The target is the TnsA endonuclease N-terminal domain-containing protein from Streptomyces.

Target sequence: MPTDVDAGRFGLDLGDGWTRRWTVSWRAGGDDASCSVHDLVQEPVLTSDPMRHFTWRRDQRHRPGLQFLTSTGRHHGAESLEESRVLLALDFAGDVVDVVSQPLKISFATCGKRRSHTPDYLVVTRGGVWLIDVRPEPLIKESDRESFAAAAEVAVACGWRYAVAARWREHAFAGLDAMASRRRLRSDPLGLRPVLLAEVGGGRRFGELAAATGCEPVARAQLLHLLWSRQLGVDLAGPLGDRSLVMPAGEAGR

Starting minibinder: MSRRERRYERILRRARKAFKEGKYGKAIYYYSKFLRTDSDDSDARLEAEEGLLILLYFGYIKSR

The predicted pose of the binder on its target:
């Protein structure tokens, strides 16, 4: 169930002229830049450097890292396992053009004081622009809801969409992770992809389809790749396994 | 409307119907099928992107 961001708006100073009072800052070429929210849409934020540089540290509960996205052909920063998983979902959707980690810091006014917030991602897709925060649901505090509401208001002012990734649906990550293990599978030396695409018919169980080729371990790898690349489909609301119904993409390429 | 445009619209209608009916597996399937097309309808692509994100994880999304 999506959490309503409006719950956090109550404390925000959204009175007349608020877009000129709230500011956004980012790094560009090693220098700091800033502007009002009012002027933000004209700025080259998509070329910004991350607000924080990622490093490996011995004392971290989670190691920050780099995540490869097949959609962009590049690595992108993730400060947590939860961020890596969100990047995986974006890569699966396959509509991503670019991702900027920690793209900007919002300085926003509340009834009592000025606060700041750095969203986790700015994502350019073929459909538009998303501003995304990643926060595990048990860790969301009242002050976080206020920060999310502020980020949402900035996004709306810029014509962007805003999302908070709080919790994976049951089975969805495990299924995507399994498919992702074969997302970069380039070769098909046994020619199994055309066979699997033909054998799926109107729908067939994963295990049966793999067994039909006579080369079961190789077929399983190719099936996971075809699912990742959306040439075949599966219901990710349930566990991905031998009993999963694999569906054709229908008129793929038509 | 061209034949391609009618096909893309049909895919999106199937996704919406499945989503409304609580058939989330079908909704994931049809939204991802739409995003594999070469449609340049930005609003439709944003809808499909939003639908997939909602279906994959819990959180919230601010619409326009």

Nothing here was tested at the bench: the structures and all changes in binding are a model's predictions.

The first design puts S42D into the starting sequence, our initial baseline. S42 is in the binder's third helix, resting against target G127. With aspartate there, the design is expected to be a much weaker binder, and the model cannot place it reliably. A glycine contact brings a side chain close to the target's backbone, so there may be no room for a larger, charged group that needs water around it.

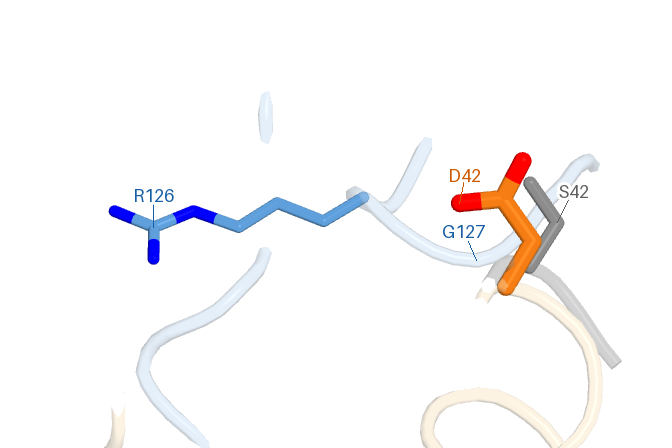
S42D beside target R126 and G127, with the old side chain in gray, the new one in orange and target residues in blue. The close-ups each come from a single predicted structure, whose polar contacts are dashed; the description keeps to bonds found in a majority of the models.

Next comes K62E, in the binder's C-terminal strand. K62 forms a salt bridge with target D6, lies near R9, leans on A152 and V156, and pairs its backbone with Y162. The mutant is expected to bind more weakly. Its pose is uncertain, but reversing the charge plausibly turns attraction to an acidic neighbor into repulsion.

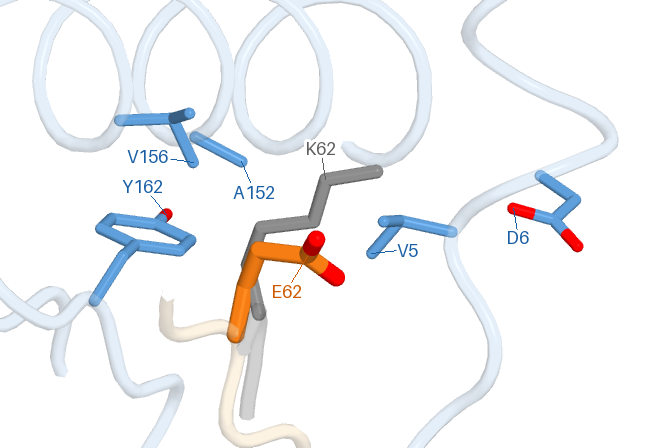
K62E with target V5, D6, A152, V156 and Y162.

L56M changes a third-helix leucine that touches target L176 and makes a backbone hydrogen bond with R169. Predicted binding stays about level, so the baseline keeps leucine. Methionine lies against target A89, F92 and W168 instead, which looks like an even trade of one hydrophobic fit for another.

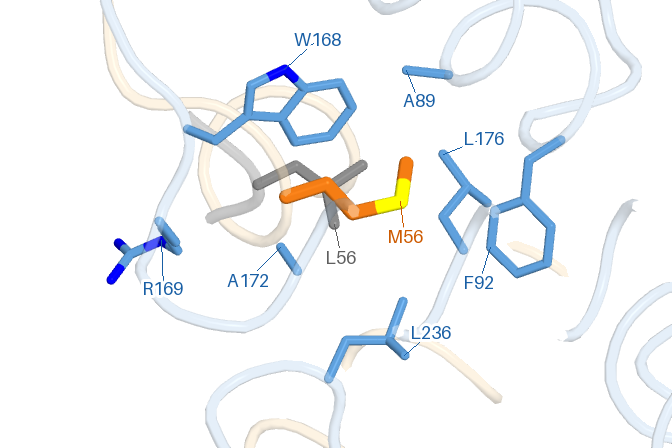
L56M among target A89, F92, W168, R169, A172, L176 and L236.

R45D also falls in the third helix. R45 makes a salt bridge with target D95 and lies along R126 and G127, despite sharing the charge of R126. A much weaker binder is expected, with no dependable docking geometry. Aspartate presumably loses the arginine's reach and brings a negative charge toward D95.

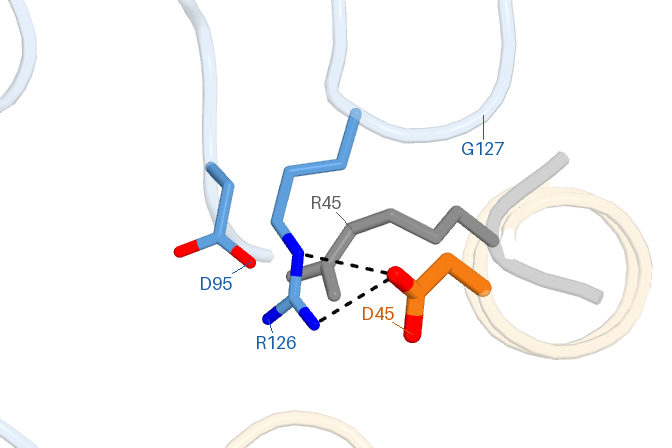
R45D next to target D95, R126 and G127.

In the strand, Y60W replaces a tyrosine that contacts target V5, Y162 and V164 and pairs with the V164 backbone. This design is expected to bind about as well as the baseline and is not kept. Tryptophan preserves the pairing and the V5 and V164 contacts, exchanging Y162 for target T3, D4 and F148. Either aromatic ring seems to serve.

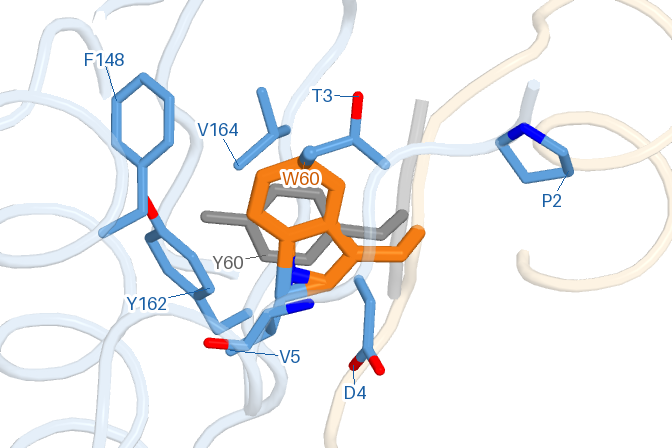
Y60W with target P2, T3, D4, V5, F148, Y162 and V164.

T37E sits in the loop after the second helix, where threonine only grazes target R126. Expected binding is essentially unchanged, and T37 stays. The glutamate finds no lasting partner on the target, so having an arginine in the neighborhood is apparently not enough to make an acid useful.

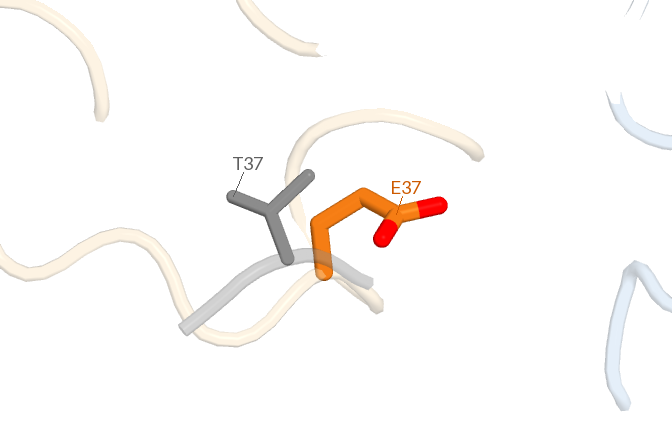
T37E, with no target residue near enough to be drawn.

R45H puts histidine in place of the arginine that bridges to target D95. It is expected to be a weaker binder, though the penalty is smaller than with aspartate. The model again settles on no clear pose. Histidine is short and mostly neutral, so it probably gives up the salt bridge without adding repulsion, which would fit the order of the two results.

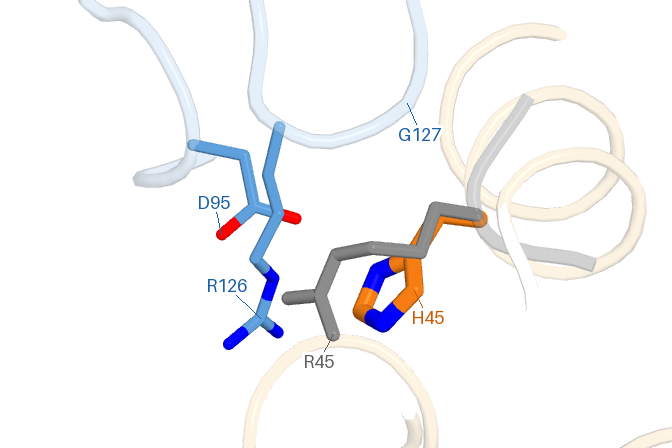
R45H alongside target D95, R126 and G127.

L55M alters a third-helix residue whose backbone hydrogen-bonds to target R169. The prediction is for neither a stronger nor a weaker binder, and leucine remains. Methionine keeps the same bond, as you might expect when the main chain makes the contact and the replacement is flexible and similar in size.

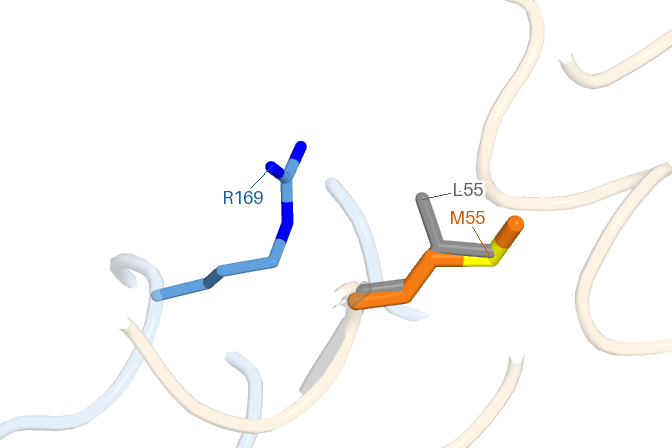
L55M near target R169.

In the second helix, L35S swaps out a leucine lying against target D95. The design is expected to be a weaker binder, and its position on the target is poorly defined. Serine offers far less nonpolar surface and is a poorer helix former, so the cost could come from the interface, the binder's own fold, or both.

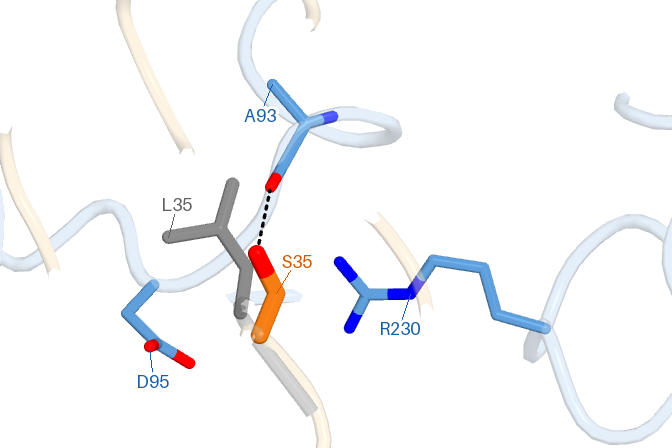
L35S with target A93, D95 and R230.

L56N returns to the leucine that touches target L176 and bonds to the R169 backbone. Here the expectation is a much weaker binder, for which no trustworthy complex emerges. Since methionine is tolerated, the likely problem is putting a short polar amide into a patch that suits hydrophobic side chains.

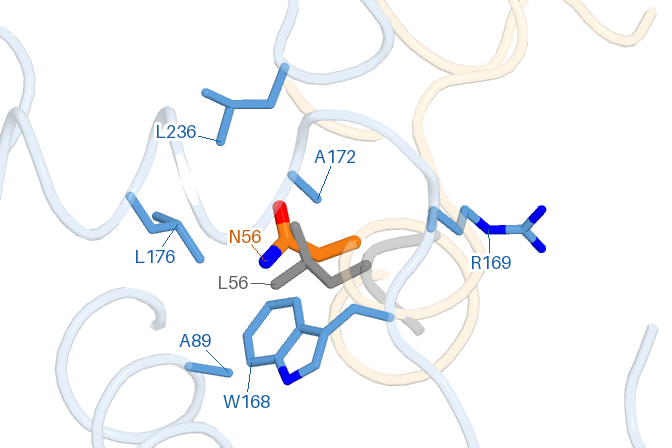
L56N laid onto the earlier design's pose, with target A89, W168, R169, A172, L176 and L236.

R64P changes the binder's C-terminal residue, an arginine with no persistent target contact. This design is expected to be a stronger binder and becomes the baseline. Proline settles against target G159, W160 and R161, while binder Y60 picks up a contact with target D6. A compact, rigid ring probably helps seat the end of the strand, and removing a positive charge near R161 may also help.

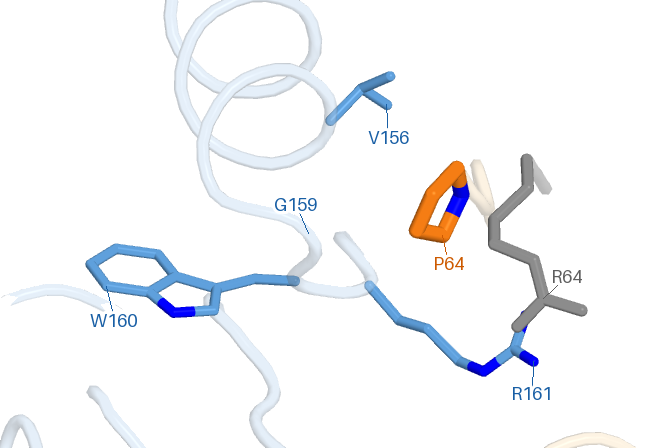
R64P beside target V156, G159, W160 and R161.

On that background, E49A removes a third-helix glutamate that hydrogen-bonds to and rests against target T125 and W130, close to the similarly charged D95. Expected binding falls sharply. Alanine makes no stable contact with the target, and although binder L46 now touches W130, that does not compensate. The hydrogen bonds seem to be worth more than any relief from repulsion by D95.

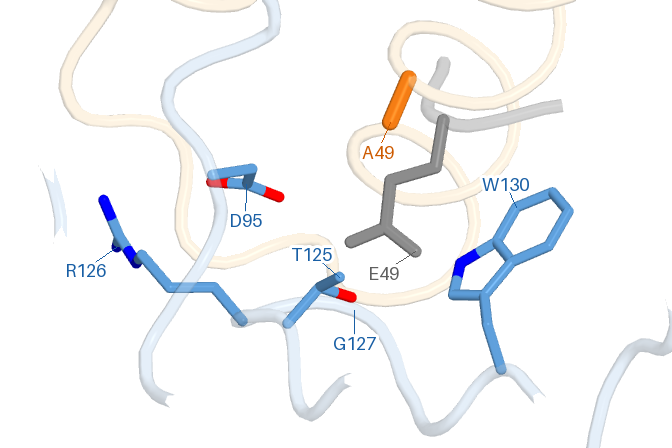
E49A with target D95, T125, R126, G127 and W130.

F58Y is in the loop leading into the strand, where F58 lies against target R167 and hydrogen-bonds to it backbone to backbone. A stronger binder is expected, so Y58 joins P64 in the baseline. Tyrosine keeps both interactions and shows a backbone bond to target A166, which phenylalanine also made in the starting design. The new hydroxyl has no evident partner, so the contacts do not really explain the gain.

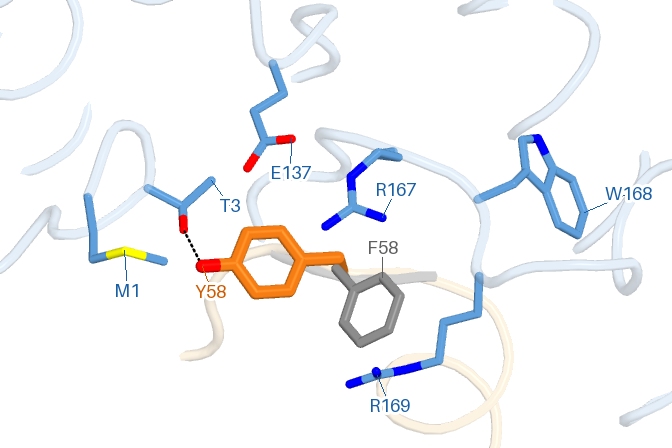
F58Y among target M1, T3, E137, R167, W168 and R169.

E49Q exchanges the glutamate for its neutral amide. In this baseline E49 touches target D95, T125 and W130, and hydrogen-bonds to T125, W130 and the G127 backbone. The design is expected to be a much weaker binder. Glutamine still touches D95 and T125 but makes none of those bonds. Taken with the alanine result, this suggests the site needs a carboxylate, with both oxygens accepting hydrogen bonds, and that matching the shape is not enough.

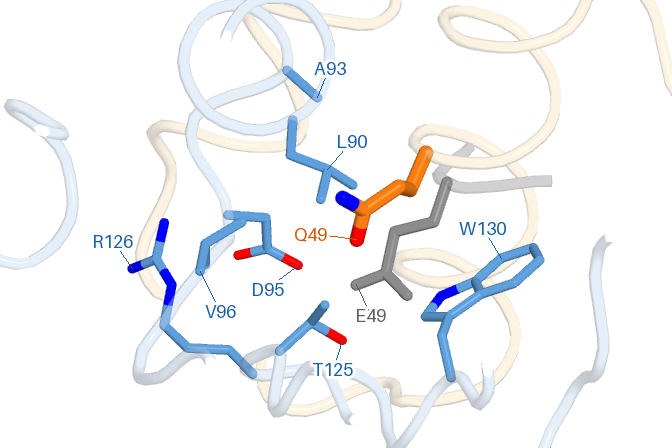
E49Q with target L90, A93, D95, V96, T125, R126 and W130.

G25E adds a side chain in the second helix, where glycine just brushes the target loop from V234 to A237. The result is expected to bind far more weakly. Glutamate presses against target V234 and D235, placing acid beside acid, and binder S32 loses contact with target F92. Repulsion and crowding are both plausible causes, and this mutation cannot separate them.

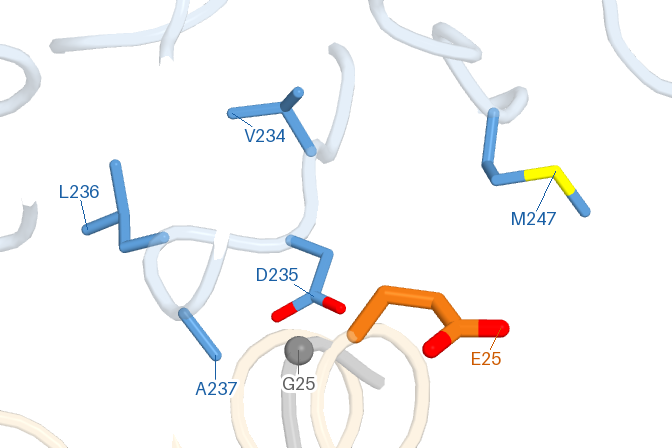
G25E against target V234, D235, L236, A237 and M247.

Y57F takes the hydroxyl off a loop tyrosine that sits against target V86, A165 and W168, with its backbone bonded to R169. This is expected to be a stronger binder, and F57 is carried forward with Y58 and P64. Phenylalanine no longer shows the R169 bond, but it retains the other contacts and adds target A89. The pocket is largely nonpolar, so a plain ring probably avoids the cost of burying a hydroxyl.

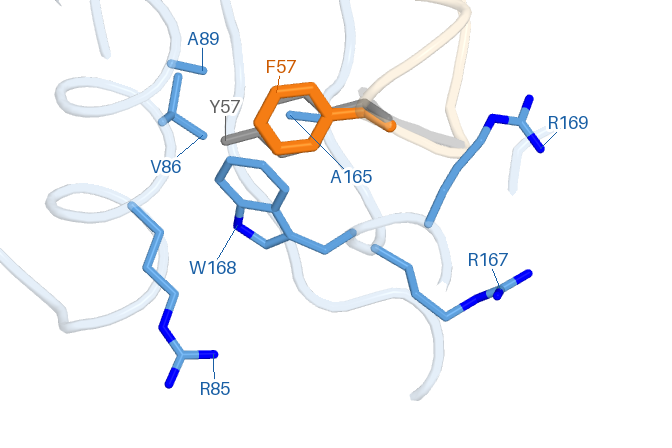
Y57F with target R85, V86, A89, A165, R167, W168 and R169.

K62E is now tried on this baseline, in which the lysine's salt bridge goes to target E153. It still lies near target R9, leans on A152 and V156, and pairs with Y162. Once more a weaker binder is expected. This time there is a pose to inspect: glutamate keeps the packing and backbone pairing and bridges to R9, but it loses E153 and sits near D6. With two acidic target residues within reach, a positive charge appears to be the better match in both backgrounds.

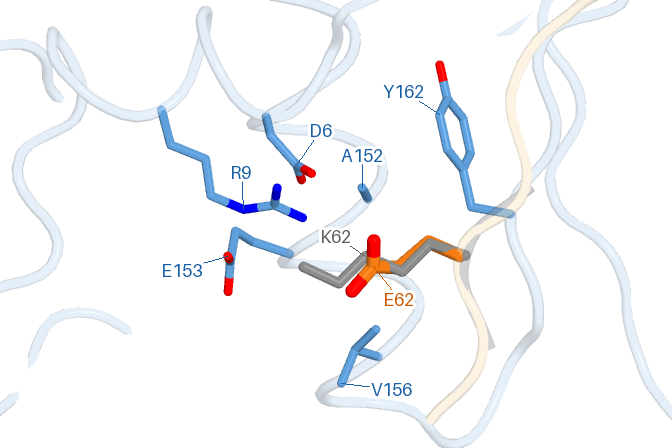
K62E among target D6, R9, A152, E153, V156 and Y162.

L55Y puts an aromatic ring where leucine now makes only marginal contact with target R169. The design is expected to be a much weaker binder, leaving the baseline as it is. Tyrosine hydrogen-bonds to target D235 and the backbones of L236 and A237, and its own backbone bonds to R169. However, binder Y29, S32 and L56 lose their respective contacts with target R230, F92 and L176. Unlike flexible methionine, the bulky ring may shift both helices out of their preferred seating, so its new bonds come at too high a price.

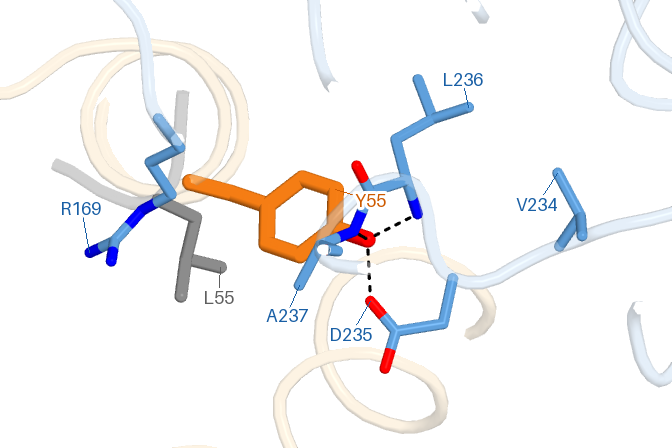
L55Y with target R169, V234, D235, L236 and A237.

The best design overall is Y57F/F58Y/R64P. It has a confidently modelled interface and is expected to be a much stronger binder than the starting sequence.

Final sequence: MSRRERRYERILRRARKAFKEGKYGKAIYYYSKFLRTDSDDSDARLEAEEGLLILLFYGYIKSP

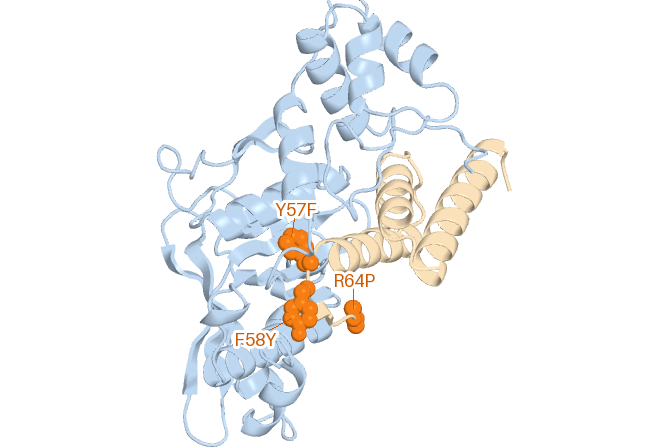
The final complex, with the target in pale blue, the binder in pale orange and the side chains changed from the start as orange spheres.

For this target, the predictions favor a binder whose third helix holds a precise polar arrangement: glutamate at 49 bonding to target T125, W130 and G127, arginine at 45 reaching target D95, and a small serine at 42. Further along, they favor hydrophobic side chains, with leucine or methionine at 56 and phenylalanine at 57 facing target V86, A89, A165 and W168. Leucine at 35 is also worth keeping.

The binder's tail runs along the target from R167 to G159, held partly by backbone hydrogen bonds. There the preferred residues are tyrosine at 58, a large aromatic at 60, lysine at 62 near target D6 and E153, and proline at 64. The predictions argue against acids at binder positions 25, 42, 45 and 62, short polar residues at 35 and 56, replacing the carboxylate at 49, and a bulky ring at 55, even one that makes new hydrogen bonds.